Designing a minibinder against a Shewanella adenosylcobalamin biosynthesis protein

The target is the bifunctional adenosylcobalamin biosynthesis protein from Shewanella.

Target sequence: MISLFIGGARSGKSGLAEAFITAQAQGEPIIYVATAEAAPSMQQRIALHQQRRPKEWAVIEEPYALVDVLLDNSDVNQWIIIDCLTLWLTNHLIAASDLKQQIARLIYGLQRTNANIVLVSTETGLGLIPDDEMSQQFVIASGELHQAVATCADNVIFCQANLANVLKGRDYFELTSNAAQAQLTLEALC

Starting binder: MTNFEKFKEFLKTNPKARERWDEFRRYYGAKSDASDEELLRLFFFHMKNGVFDDADDIDLSFLN

Modelled complex:
Amino acid sequence: MISLFIGGARSGKSGLAEAFITAQAQGEPIIYVATAEAAPSMQQRIALHQQRRPKEWAVIEEPYALVDVLLDNSDVNQWIIIDCLTLWLTNHLIAASDLKQQIARLIYGLQRTNANIVLVSTETGLGLIPDDEMSQQFVIASGELHQAVATCADNVIFCQANLANVLKGRDYFELTSNAAQAQLTLEALC
Amino acid sequence: MTNFEKFKEFLKTNPKARERWDEFRRYYGAKSDASDEELLRLFFFHMKNGVFDDADDIDLSFLN
Repeated sequence: MISLFIGGARSGKSGLAEAFITAQAQGEPIIYVATAEAAPSMQQRIALHQQRRPKEWAVIEEPYALVDVLLDNSDVNQWIIIDCLTLWLTNHLIAASDLKQQIARLIYGLQRTNANIVLVSTETGLGLIPDDEMSQQFVIASGELHQAVATCADNVIFCQANLANVLKGRDYFELTSNAAQAQLTLEALC
Repeated sequence: MTNFEKFKEFLKTNPKARERWDEFRRYYGAKSDASDEELLRLFFFHMKNGVFDDADDIDLSFLN
């Protein structure tokens, strides 16, 4: 099962995605994939995410090769949360990777893995178009990434004000069965 | 003054925002041929869109 969570600043997207994977996995193994590169502020952020749950999730730090994570952990009982696609795309943009090729490789991995995947991404296309080339290239590639993932996803959730608006798939409340878990994530960092 | 120019002045006076920019520049500057200004524009874009959600202590209300 593939589920995509998209939201803007302070939307609750990470907390809603974490509540979703916790409710869906039902004690099955969860891998948290950190796409942030190891800066001091990013390590603190990763540690805060780990402290919010009753038991520790396995953590993989993978800024670039998400397809390898998807294929190396391809068990039907495996759950994988990728936080986030935005920084993954930023890493490739800054490394001057072929973004269309990297998106295509990720989609290939999503279509071939037997694992259950939760993806978190930031909505960056609803505001003013930036006037610099690099930010414009990011907005275009991010929009293409979201469309490509949404095509192969079973569920697409737009997060706003810590509320889940289902754009594709089943009702978020039916899938989580515990609205109280969503309230506990109100104080969570993205 | 543009919002980007206001953001550059903001970095001179806000230690948390400047620390975040210094980390971004140090880390990504070695991985790109992009200028510091190009990287700063991308950083500003990500800050505005909440890509770094642990930046909720950074007030961007000076933007129009």

All structures and binding effects here are predictions from modelled interfaces, not measurements.

The first candidate, F24Y/H46I, is predicted to compromise affinity. In the binder's third helix, H46 hydrogen-bonds to target T90 and rests against target F138. Isoleucine still touches T90 but cannot form that bond, a plausible cost. In the second helix, Y24 gains contact with target I94, while binder Y27 loses target E37. The starting design remains the template.

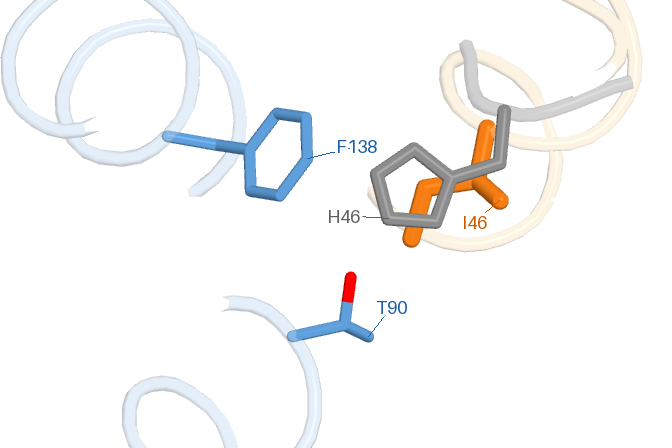
H46I beside target T90 and F138, with the old side chain gray, the new one orange and target residues blue. Here and below, any dashes link polar atoms that lie close in one sampled model; the discussion ignores those that don't recur across predictions.

With Y27F/L39F in place, predicted binding falls. Phenylalanine 27 lies along target E37, A38 and A39, but lacks tyrosine's hydroxyl and forms no hydrogen bond to E37. In the third helix, F39 reaches target I94, apparently without making up the difference.

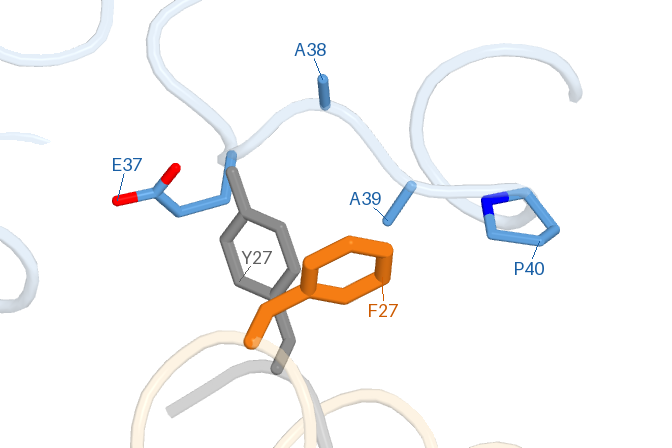
Y27F with target E37, A38, A39 and P40.

Probably, E38R/R41N leaves the binder holding the target about as tightly, and the template stays. Both positions lie in the third helix. N41 gives up arginine's salt bridge to target D131 but still touches D132, while R38 settles against target M134. Either the bridge matters little or the new packing offsets its loss.

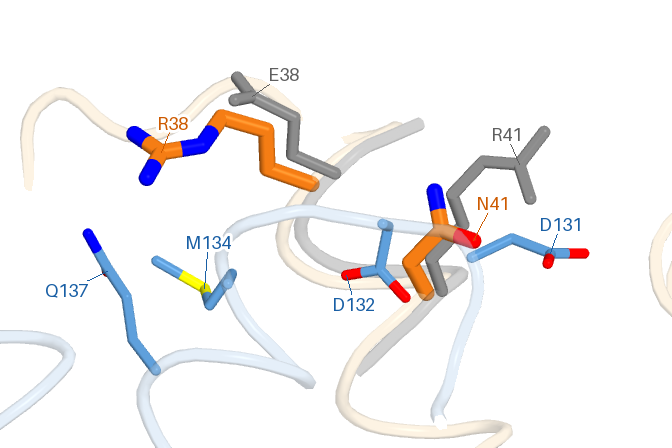
R41N and E38R with target D131, D132, M134 and Q137.

The R41N/V51M pair lowers computed affinity. Binder V51, in the loop after the third helix, fits against target T86, L87 and T122. The longer methionine trades L87 for F138, and binder H46 loses its own contact with F138. Since R41N was tolerated in the previous candidate, methionine is the likelier cause.

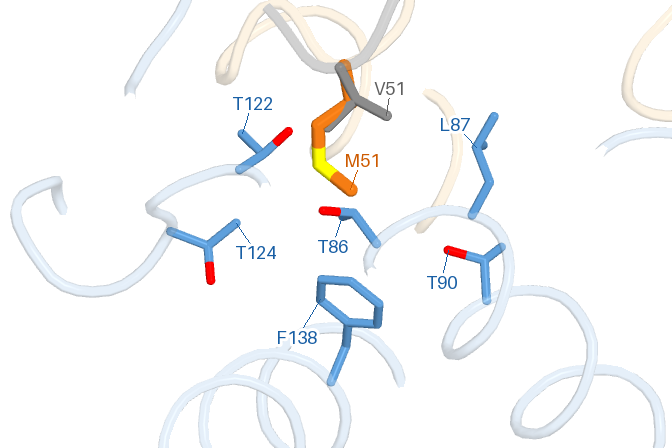
V51M with target T86, L87, T90, T122, T124 and F138.

With F45I/G50L, predicted binding falls sharply. Binder F45, in the third helix, spans target T124, P130, S135, F138 and V139, whereas isoleucine retains only S135 and F138. Leucine replaces a loop glycine without finding a stable contact. The binder shifts, and its R41 loses the bridge to target D131. Reduced packing or a less flexible loop could be responsible.

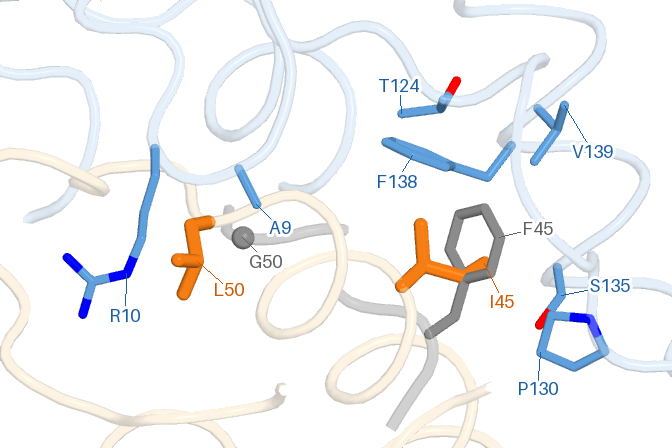
F45I and G50L with target A9, R10, T124, P130, S135, F138 and V139.

F45L/D53E probably leaves the binder attached more tightly. L45 covers less than phenylalanine, touching target S135 and V139, but binder L42 now reaches target F138. In the loop, D53 only grazed target R45; the longer glutamate forms a salt bridge with target K13 and a hydrogen bond to S14. These polar gains may explain the improvement, though neither edit is tested alone. This candidate becomes the template.

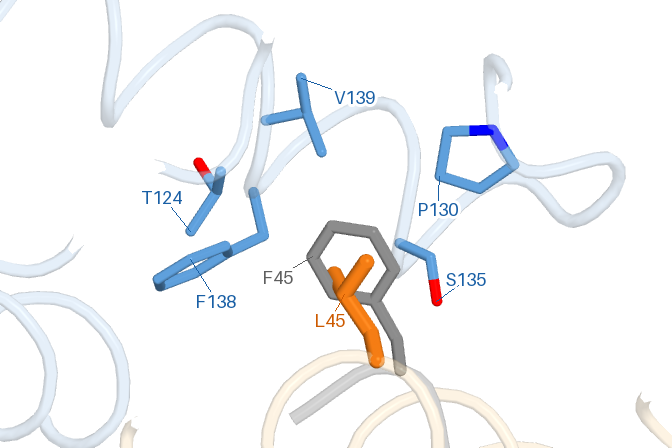
F45L with target T124, P130, S135, F138 and V139.

The K48I/D56Y edits severely compromise predicted affinity. I48, in the third helix, finds target L128. In the loop, however, D56 lay against target R10 with a backbone hydrogen bond, and the bulky tyrosine sits by target S41 instead. Binder E53 also loses its bond to target S14, suggesting that the loop is dislodged.

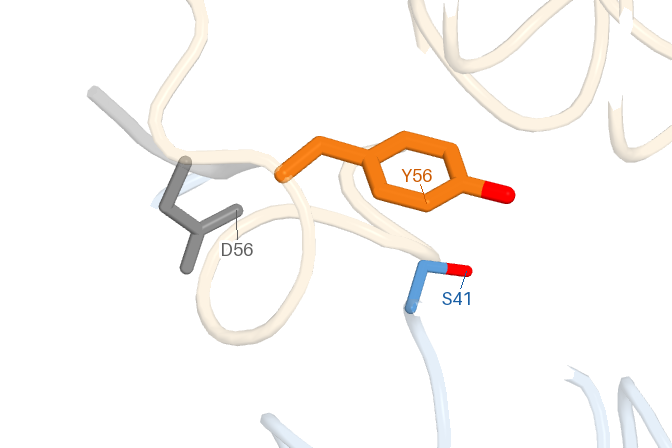
D56Y near target S41, with the old binder laid onto the new pose.

With R41A/V51F in place, modelled binding drops steeply. A41 touches target P130 but cannot bridge to D131. F51 keeps target T86 and L87, loses T122 and reaches R45 and C84, while binder E53 loses its bond to target S14. The ring probably fits valine's site poorly enough to move the loop.

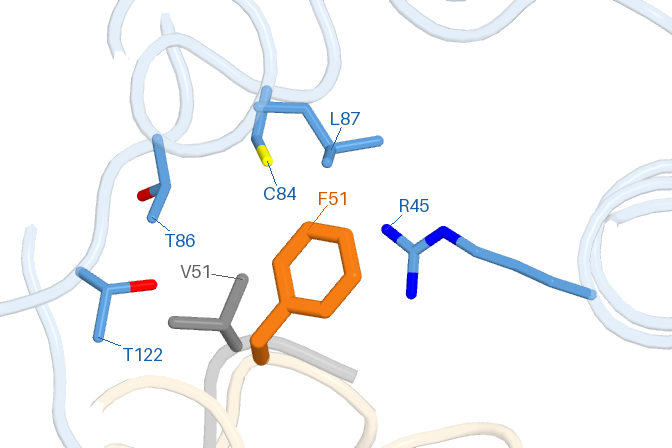
V51F with target R45, C84, T86, L87 and T122.

Y27H/I58E likely loosens the binder's hold. Histidine hydrogen-bonds to target E37 but loses the contact that the template's tyrosine makes with target A38. E58, in the binder's tail, only brushes target R10, where isoleucine had no lasting partner. A hydrogen bond at position 27 is apparently not enough, although the contacts give no clear cause.

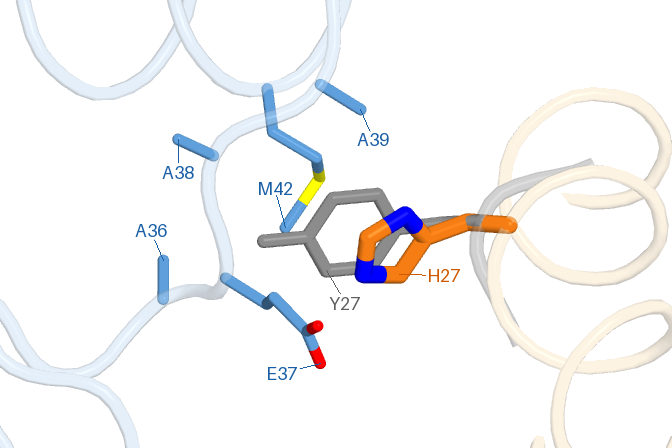
Y27H with target A36, E37, A38, A39 and M42.

The K31R/D56L pair boosts predicted affinity and is carried into the template. In the loop after the second helix, K31's salt bridge to target E37 gives way to glancing arginine contacts. L56 keeps aspartate's backbone bond and packing with target R10, so a negative charge seems unnecessary there. Binder S32 gains a hydrogen bond to the backbone of target I94, and binder L39 packs against that residue. These indirect changes may help, but the edited residues' own contacts do not explain the gain.

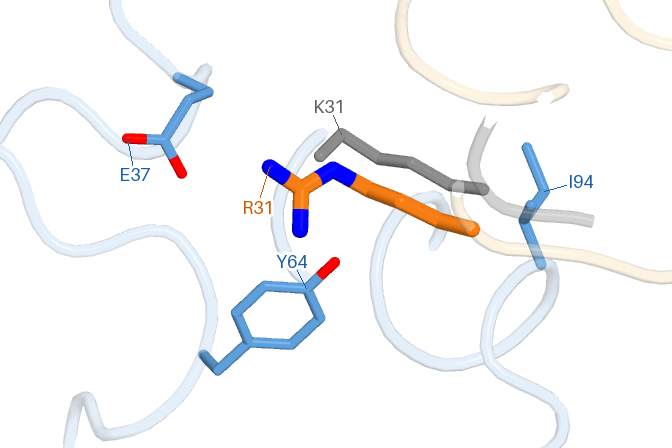
K31R with target E37, Y64 and I94.

With S32G/E38Q added, predicted binding rises, giving a new template. Glycine surrenders serine's hydrogen bond and most of its contact with target I94, while Q38 rests on target M134 as glutamate did. Binder Y27 gains a bond to the backbone of target E37. Glycine may ease the loop's turn, and glutamine removes a negative charge near target D132, but both explanations are tentative.

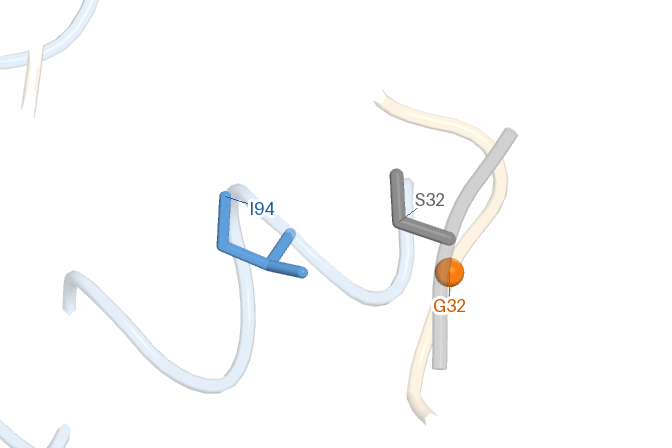
S32G beside target I94.

Probably, R20K/L42G leaves the binder holding on far less tightly. Position 20, in the second helix, has no persistent target contact with either side chain. L42, by contrast, sits against the hydrophobic target residues L93, I94 and F138. Glycine vacates that patch and may also destabilize the third helix, making it the likely culprit.

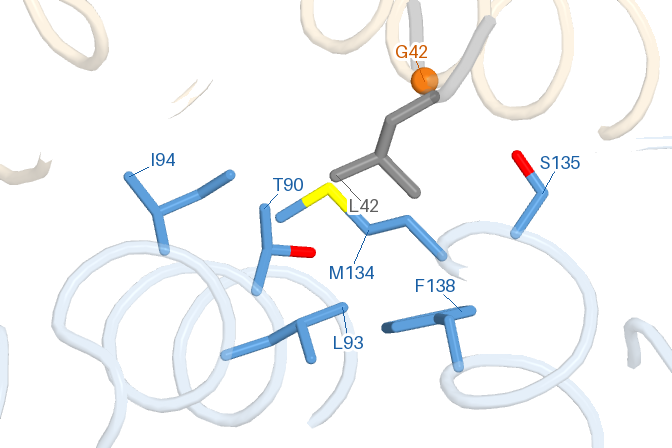
L42G with target T90, L93, I94, M134, S135 and F138.

The E23K/Y28T edits, both in the second helix, reduce computed affinity. E23 hydrogen-bonds to target S41, whereas lysine lies against target E37. Y28 packs along target T90, N91 and I94 and hydrogen-bonds to N91, a surface the short threonine hardly reaches. A new salt bridge from binder R20 to target E37 apparently cannot compensate.

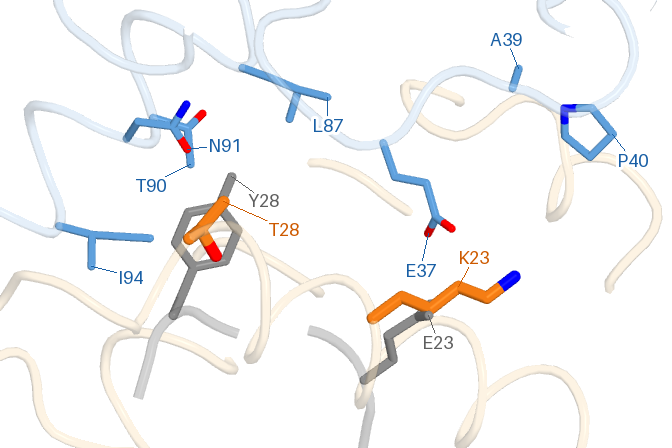
Y28T and E23K with target E37, A39, P40, L87, T90, N91 and I94.

With Y27N/G50M in place, predicted binding falls a long way. The small asparagine loses tyrosine's packing on target E37 and the bond to its backbone. M50 gains contact with target A9, but may restrict a loop shape that glycine allows. Either edit could account for the loss.

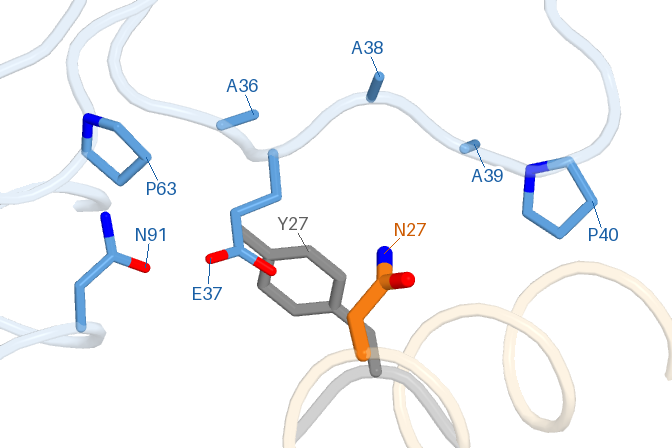
Y27N with target A36, E37, A38, A39, P40, P63 and N91.

L45S/V51L probably weakens the binder's grip, so the template stands. The small, polar serine loses leucine's packing on target S135 and V139. L51, like methionine before it, exchanges target L87 for F138, and binder L42 loses contact with F138. One site appears underfilled and the other crowded.

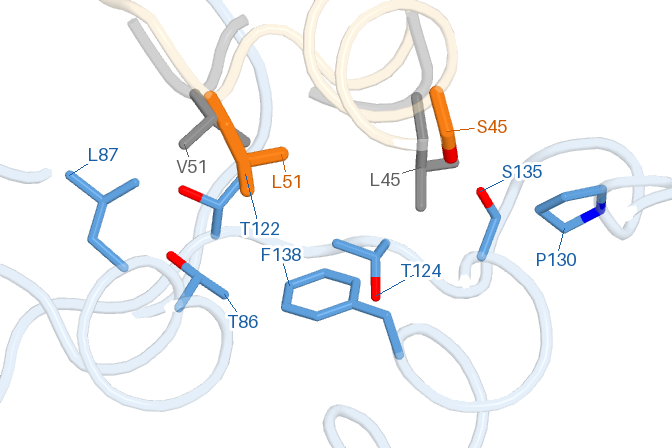
V51L and L45S with target T86, L87, T122, T124, P130, S135 and F138.

The best design carries K31R/S32G/E38Q/F45L/D53E/D56L. It is predicted to bind far better than the starting design, and its interface is modelled with confidence.

Final binder: MTNFEKFKEFLKTNPKARERWDEFRRYYGARGDASDEQLLRLFFLHMKNGVFEDALDIDLSFLN

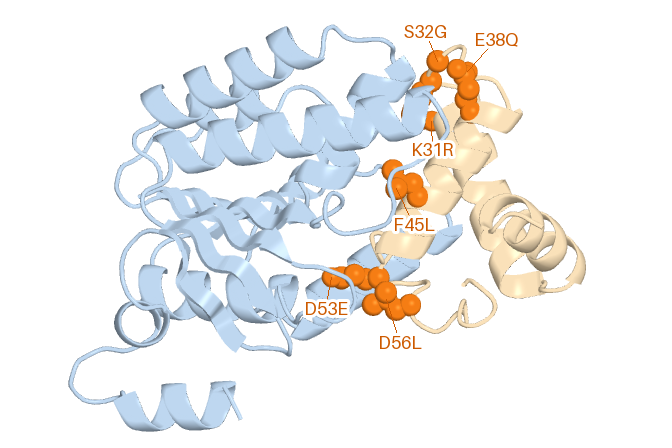
The final complex, with the target pale blue, the binder pale orange and side chains that differ from the start as orange spheres.

The predictions favor a hydrophobic center on the binder's third helix: L42 against target L93, I94 and F138, and L45 against target S135 and V139. Beside it, H46 supplies both packing and a hydrogen bond to target T90. The second helix does best with tyrosines at 27 and 28, which pack on and hydrogen-bond to target E37 and N91 respectively, and with E23 bonding to target S41. The connecting loop accommodates R31, which bridges to target E37 in the final model, and G32, followed in the third helix by Q38 on target M134.

After the third helix, the models favor glycine at 50, a compact valine at 51 against target T86, L87 and T122, glutamate at 53 reaching target S14, and leucine at 56 along target R10. Because edits come in pairs, these individual preferences remain inferences. The predictions argue against enlarging positions 50 or 51, placing tyrosine at 56, replacing either second-helix tyrosine, or reducing the central leucines to very small residues.